# Side-chain edits in a minibinder against a bacterial ESAT-6-like protein

The starting design is a 66-residue minibinder whose two helices lie against the helices of its target, a bacterial ESAT-6-like protein.

Target sequence: MASNTVQVNYDEMTTIIKSMKSEQSEILQLTRQTKSKVDALHNNQWIGDAANKFDNEMAQRILPGMNRVASALGSAADCAQKIVNTIRDADEGTKSFFSNLG

Starting binder: MSAEELEEIWRELLERAEELREAKREEYGIFMELSEDPEDEEFFDLAAEAVVYGYAAREFLEALDR

Backbone model:
Amino acid sequence: MASNTVQVNYDEMTTIIKSMKSEQSEILQLTRQTKSKVDALHNNQWIGDAANKFDNEMAQRILPGMNRVASALGSAADCAQKIVNTIRDADEGTKSFFSNLG
Amino acid sequence: MSAEELEEIWRELLERAEELREAKREEYGIFMELSEDPEDEEFFDLAAEAVVYGYAAREFLEALDR
Repeated sequence: MASNTVQVNYDEMTTIIKSMKSEQSEILQLTRQTKSKVDALHNNQWIGDAANKFDNEMAQRILPGMNRVASALGSAADCAQKIVNTIRDADEGTKSFFSNLG
Repeated sequence: MSAEELEEIWRELLERAEELREAKREEYGIFMELSEDPEDEEFFDLAAEAVVYGYAAREFLEALDR
């Protein structure tokens, strides 16, 4: 009975959107864990200028980059949801029109 | 293990995940096929990069725990 509608896999798109939101949350958690682990190694095992340089690279570039891409992932999930809603609204309007014709 | 070696491991993990980035860009293509705004592509490109960063961080933490 799907032959008279646009073949849009809403379930697949919804699953991907949920995965994006779940991954956003996971990346933020991983960012905190990575920072904590690197800080612990720096305090206990790494001493000197090379260790300070790596810690600065993590703090100045890598960890902020992870936060930025996690935020972007949430925005992408929002964008994907808007696309789904637009198509769903158009599809429901088409179905309503044709159901009145029979 | 030196800090320099850990930085190189991090970089190598990001490079290893490039196939994952491309797979995610293709997966998100389902939304781009329906999008009316070509600027939406930037959101999905960044989302694919975020997944790569998540992969790299997870593998990095596992390497540190060994």

The binder's first helix meets target Trp46 and Phe54 near its beginning, and Met13, Ile16 and Met20 near its end. Its second helix runs from target Cys79 past Val69 and Leu30 to Lys37. The interface is largely hydrophobic, with salt bridges to target Glu26 and Lys37.

All structures and effects described here come from modelling, and none has been checked by experiment. Each mutant is built from, and compared with, the best design so far, called the incumbent.

## A3G

A3G leaves predicted affinity essentially unchanged. Binder Ala3, early in the first helix, rests against target Phe54, whereas glycine only grazes Ala50 and Phe54. The methyl group appears to contribute little, and the starting design remains the incumbent.

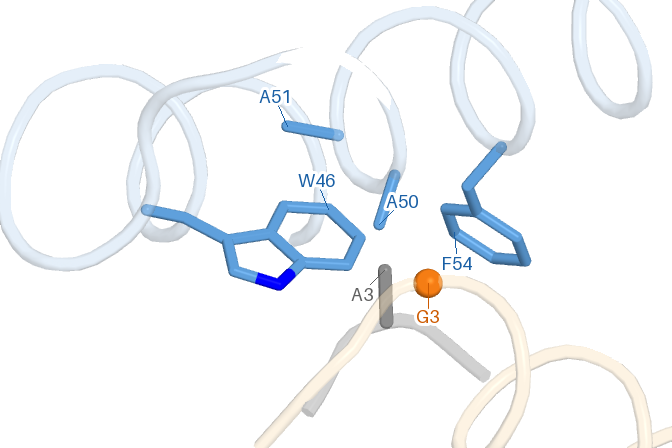
A3G beside target Trp46, Ala50, Ala51 and Phe54, with the old side chain in gray, the new one in orange and target residues in blue. Dashes in these pictures mark polar contacts in a single prediction; some don't hold up in repeat predictions, and the text doesn't count them.

## G54R

With G54R, predicted affinity increases. Binder Gly54, in the second helix, makes only marginal contact with target Ile27 and Leu30. Arginine lies against both, reaches Glu23 and Glu26, and forms a salt bridge with Glu23. It probably suits this site because its aliphatic stem covers hydrophobic surface while its positive tip meets an acidic patch. Elsewhere, binder Trp10 gains contact with target Phe54 and Met58, while binder Leu34 loses Met13. This mutant becomes the incumbent.

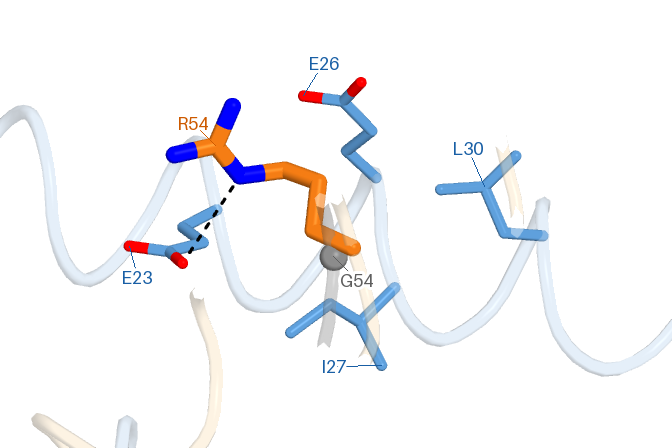
G54R with target Glu23, Glu26, Ile27 and Leu30.

## Y28F

Predicted affinity is about the same after Y28F. Either ring at this first-helix position sits against target Ile16 and Met20, suggesting that the tyrosine hydroxyl is dispensable. The incumbent keeps Tyr28.

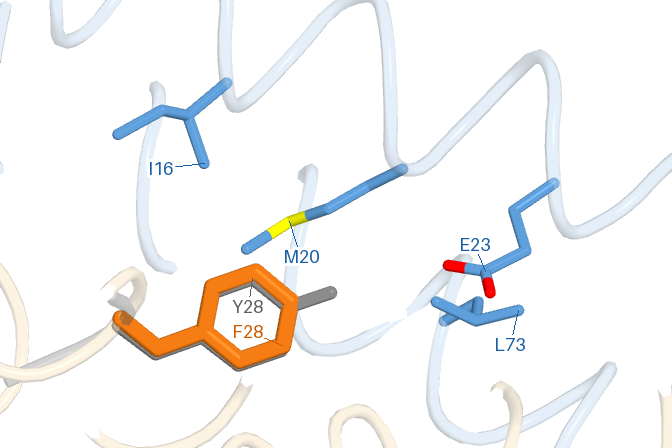
Y28F with target Ile16, Met20, Glu23 and Leu73.

## E27F

E27F produces a large decrease in predicted affinity and is discarded. Binder Glu27, in the first helix, contacts target Ile16, which might seem a natural partner for phenylalanine. The mutant cannot be placed reliably on the target, however, so there are no contacts to explain the loss.

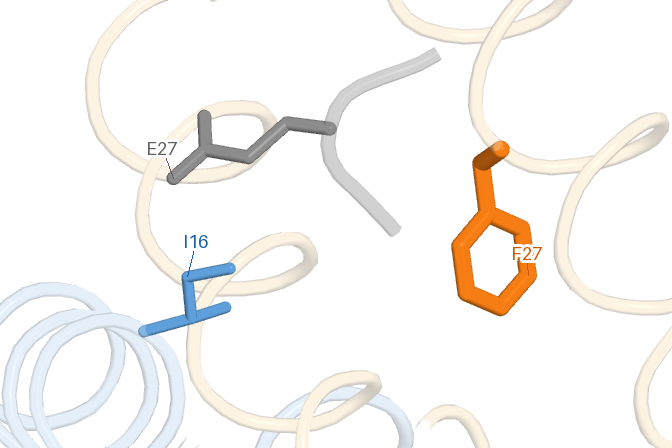
E27F near target Ile16, with the mutant superimposed on the earlier design's pose.

## L14I

L14I has no appreciable effect on predicted affinity. Binder Leu14, in the first helix, just brushes target Arg61, and isoleucine makes no consistent contact with the target. The position appears peripheral, and leucine stays.

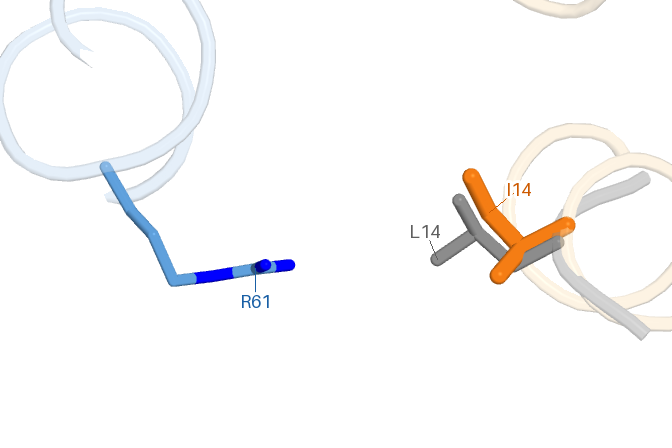
L14I near target Arg61.

## M1W

Predicted affinity holds steady with M1W. At the binder's N-terminus, methionine and tryptophan both make only glancing contact with target Trp46, so the larger ring finds no additional packing. The edit is not kept.

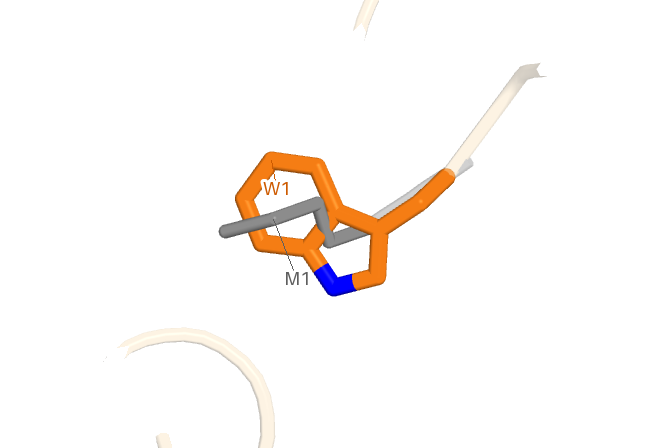
M1W, with no target residue close enough to be drawn.

## L6F

L6F leaves predicted affinity roughly level. Binder Leu6, in the first helix, lies against target Trp46 and Phe54, and phenylalanine retains both partners. An aromatic ring seems tolerated here without offering an advantage, so the incumbent is unchanged.

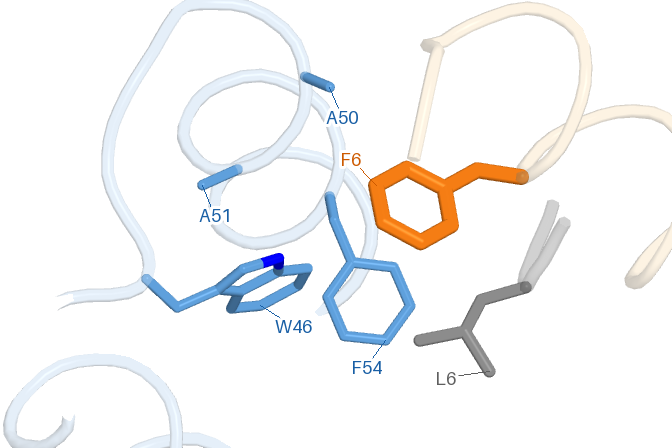
L6F with target Trp46, Ala50, Ala51 and Phe54, with the old binder superimposed on the new pose.

## F43L

F43L increases predicted affinity. Binder Phe43, early in the second helix, covers target Ser75, Ala76 and Cys79. Leucine keeps Ser75 and Ala76 but trades Cys79 for Ala72, and nearby binder Leu46 gains contact with target Val69. A branched aliphatic side chain may fit this surface of small residues better than a flat ring. The new incumbent carries G54R+F43L.

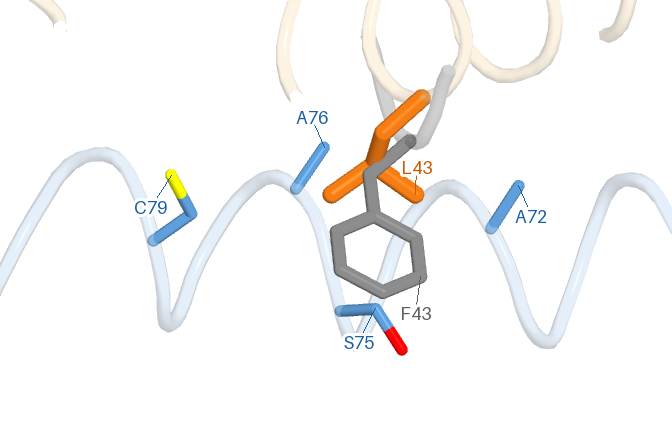
F43L with target Ala72, Ser75, Ala76 and Cys79.

## L64M

L64M makes little difference to predicted affinity. Near the end of the binder's second helix, methionine contacts target Lys37 and Leu41 just as leucine does. Either nonpolar side chain can presumably cover the leucine and the lysine's aliphatic stem. Leu64 is retained.

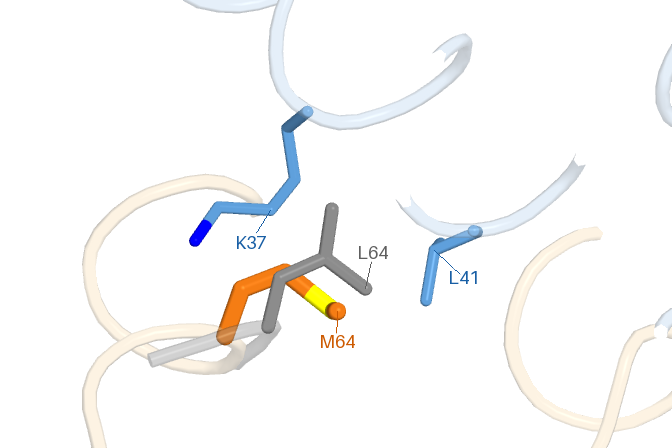
L64M with target Lys37 and Leu41.

## L6A

Predicted affinity increases with L6A. Alanine preserves the contact with target Trp46 but gives up Phe54, which binder Glu7 now touches. The smaller side chain may let the first helix settle differently, but phenylalanine carried no penalty here, and the contacts do not clearly explain the gain. The incumbent now carries G54R+F43L+L6A.

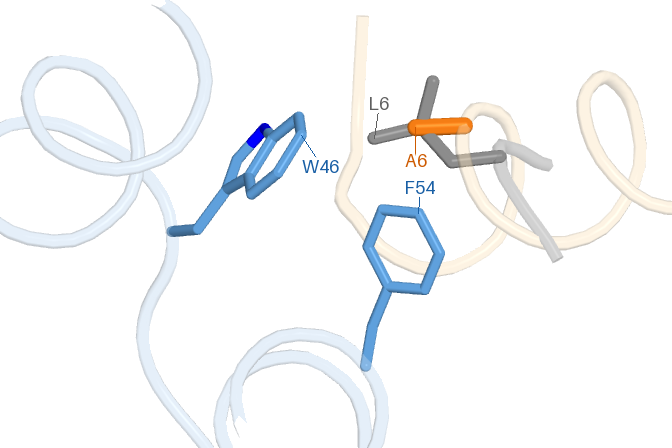
L6A with target Trp46 and Phe54.

## A47N

A47N sharply decreases predicted affinity. Binder Ala47, in the second helix, nestles against target Ala72 and Leu73, whereas asparagine contacts Leu73 and Ala76. The backbone hydrogen bond from binder Val51 to target Glu23 disappears, as does the contact between binder Trp10 and target Phe54. A larger, polar amide is probably hard to accommodate in this close, nonpolar site. Alanine stays.

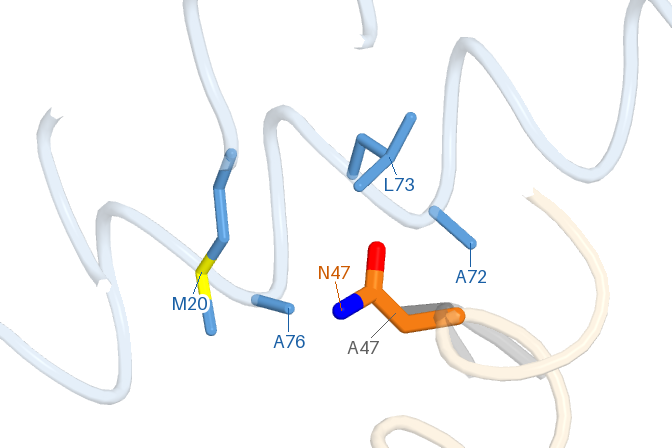
A47N with target Met20, Ala72, Leu73 and Ala76.

## W10V

W10V causes a large decrease in predicted affinity. Binder Trp10 extends from the first helix to target Phe54 and Ile62, while valine scarcely reaches Phe54 and loses Ile62. The broad indole ring likely supplies hydrophobic coverage that a short side chain cannot. The incumbent retains Trp10.

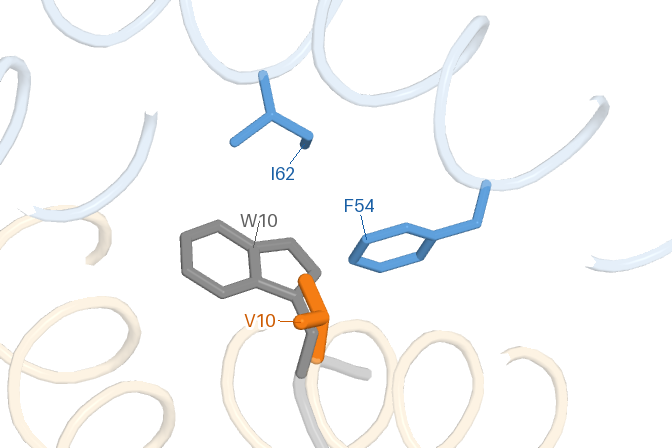
W10V with target Phe54 and Ile62.

## L43V

Predicted affinity decreases with L43V. Valine at binder position 43 still touches target Ser75 and Ala76 but loses Ala72. Its shorter reach, and perhaps its lower helix propensity, may account for the decline. The edit is dropped.

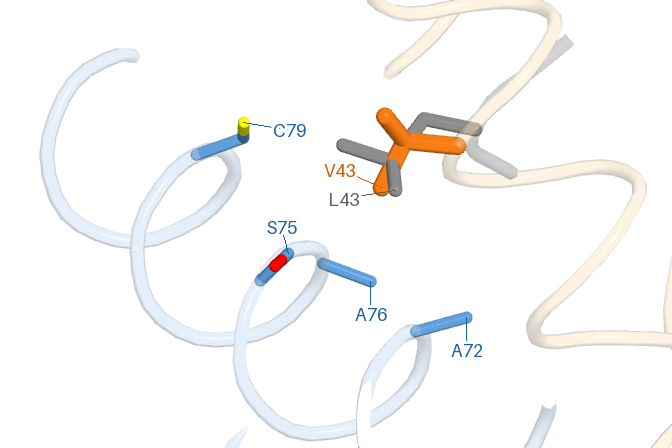
L43V with target Ala72, Ser75, Ala76 and Cys79.

## L43F

L43F, which restores the binder's original residue, decreases predicted affinity. The ring regains target Cys79 at the expense of Ala72. Of the residues tried here, only leucine reaches Ala72, suggesting that shape matters more than bulk. Leu43 remains in the incumbent.

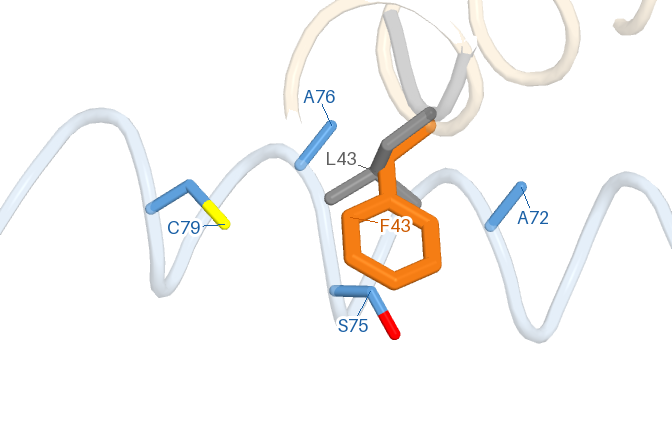
L43F with target Ala72, Ser75, Ala76 and Cys79.

## E4S

After E4S, predicted affinity is much as before. Binder Glu4, early in the first helix, leans on target Ala50, which serine only skims. Binder Trp10 also loses contact with target Phe54, without evident cost. Neither length nor charge seems important at position 4, and the edit is not adopted.

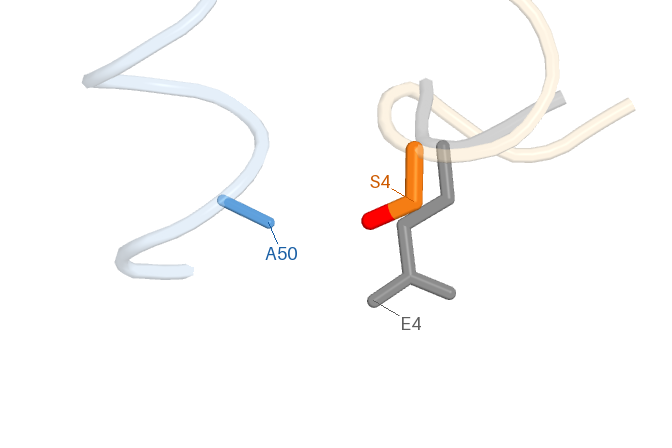
E4S near target Ala50.

## L64Q

L64Q decreases predicted affinity. In the incumbent, binder Leu64 touches target Lys37, Leu41 and Trp46, and glutamine keeps Lys37 and Leu41. The salt bridge from binder Asp65 to target Lys37 is lost, along with the hydrogen bond from binder Val51 to target Glu23. Since methionine was tolerated with the same direct partners, the amide's polarity is a plausible cause. Leucine stays.

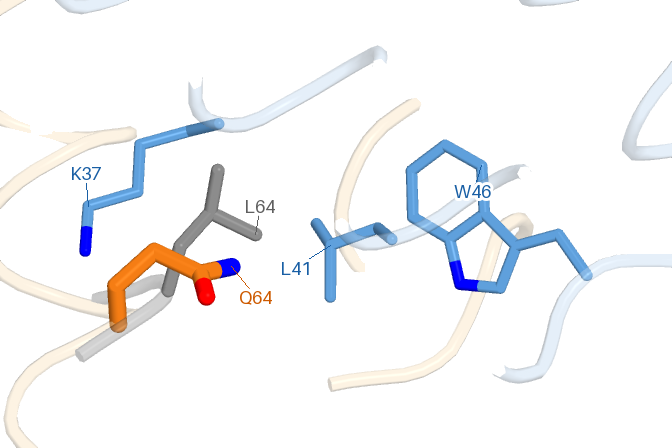
L64Q with target Lys37, Leu41 and Trp46.

## L64R

With L64R, predicted affinity decreases. Arginine at binder position 64 contacts only target Lys37, abandoning Leu41 and Trp46, and the salt bridge from binder Asp65 is again lost. Reduced hydrophobic packing and a positive charge beside the lysine probably both contribute. The incumbent stands.

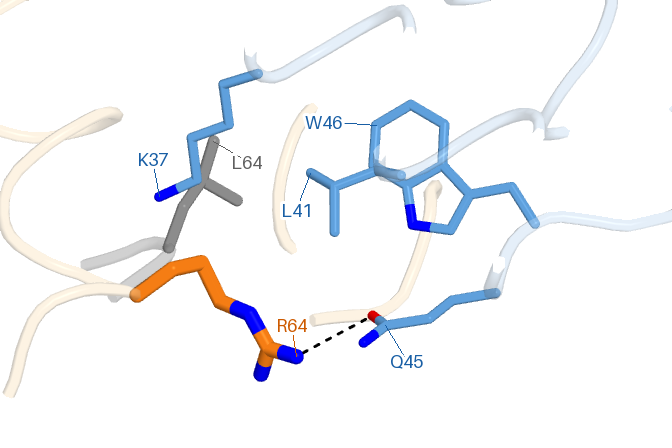
L64R with target Lys37, Leu41, Gln45 and Trp46.

## The final design and what the target favors

The best design overall carries L6A+F43L+G54R. Its predicted affinity shows a large increase over the starting design, and its interface is modelled with confidence.

Final binder: MSAEEAEEIWRELLERAEELREAKREEYGIFMELSEDPEDEELFDLAAEAVVYRYAAREFLEALDR

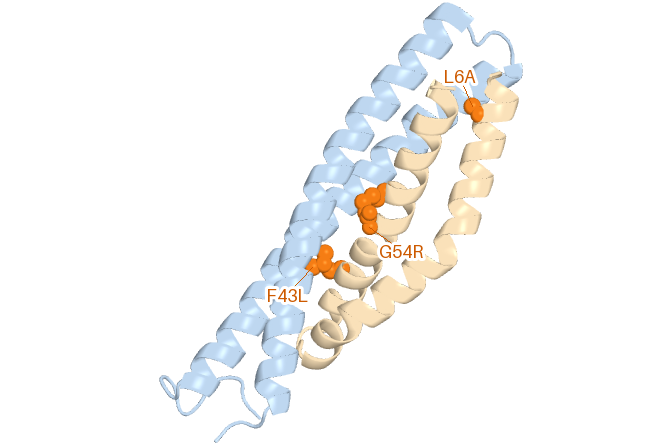
The final complex, with the target in pale blue, the binder in pale orange and side chains that differ from the start as orange spheres.

The predictions favor hydrophobic side chains matched in size to each site. Binder position 10 calls for a large ring such as tryptophan against target Phe54 and Ile62. Position 43 favors leucine over target Ala72, Ser75 and Ala76, and position 47 favors a small alanine beside Leu73. Position 64 accepts leucine or methionine against target Leu41. Alanine is preferred at position 6, for reasons that remain unclear. Binder Phe31 and Phe44 also pack extensively around target Met20 and Ala80, although neither was varied.

Charge is favored where it has a partner. Binder Arg54 pairs with target Glu23, and the salt bridge from binder Asp65 to target Lys37 appears worth preserving. Binder positions 1, 3, 4, 14 and 28 tolerate the edits tried without benefiting from them. The predictions argue against valine at position 10, phenylalanine at 27, valine or phenylalanine at 43, asparagine at 47, and glutamine or arginine at 64.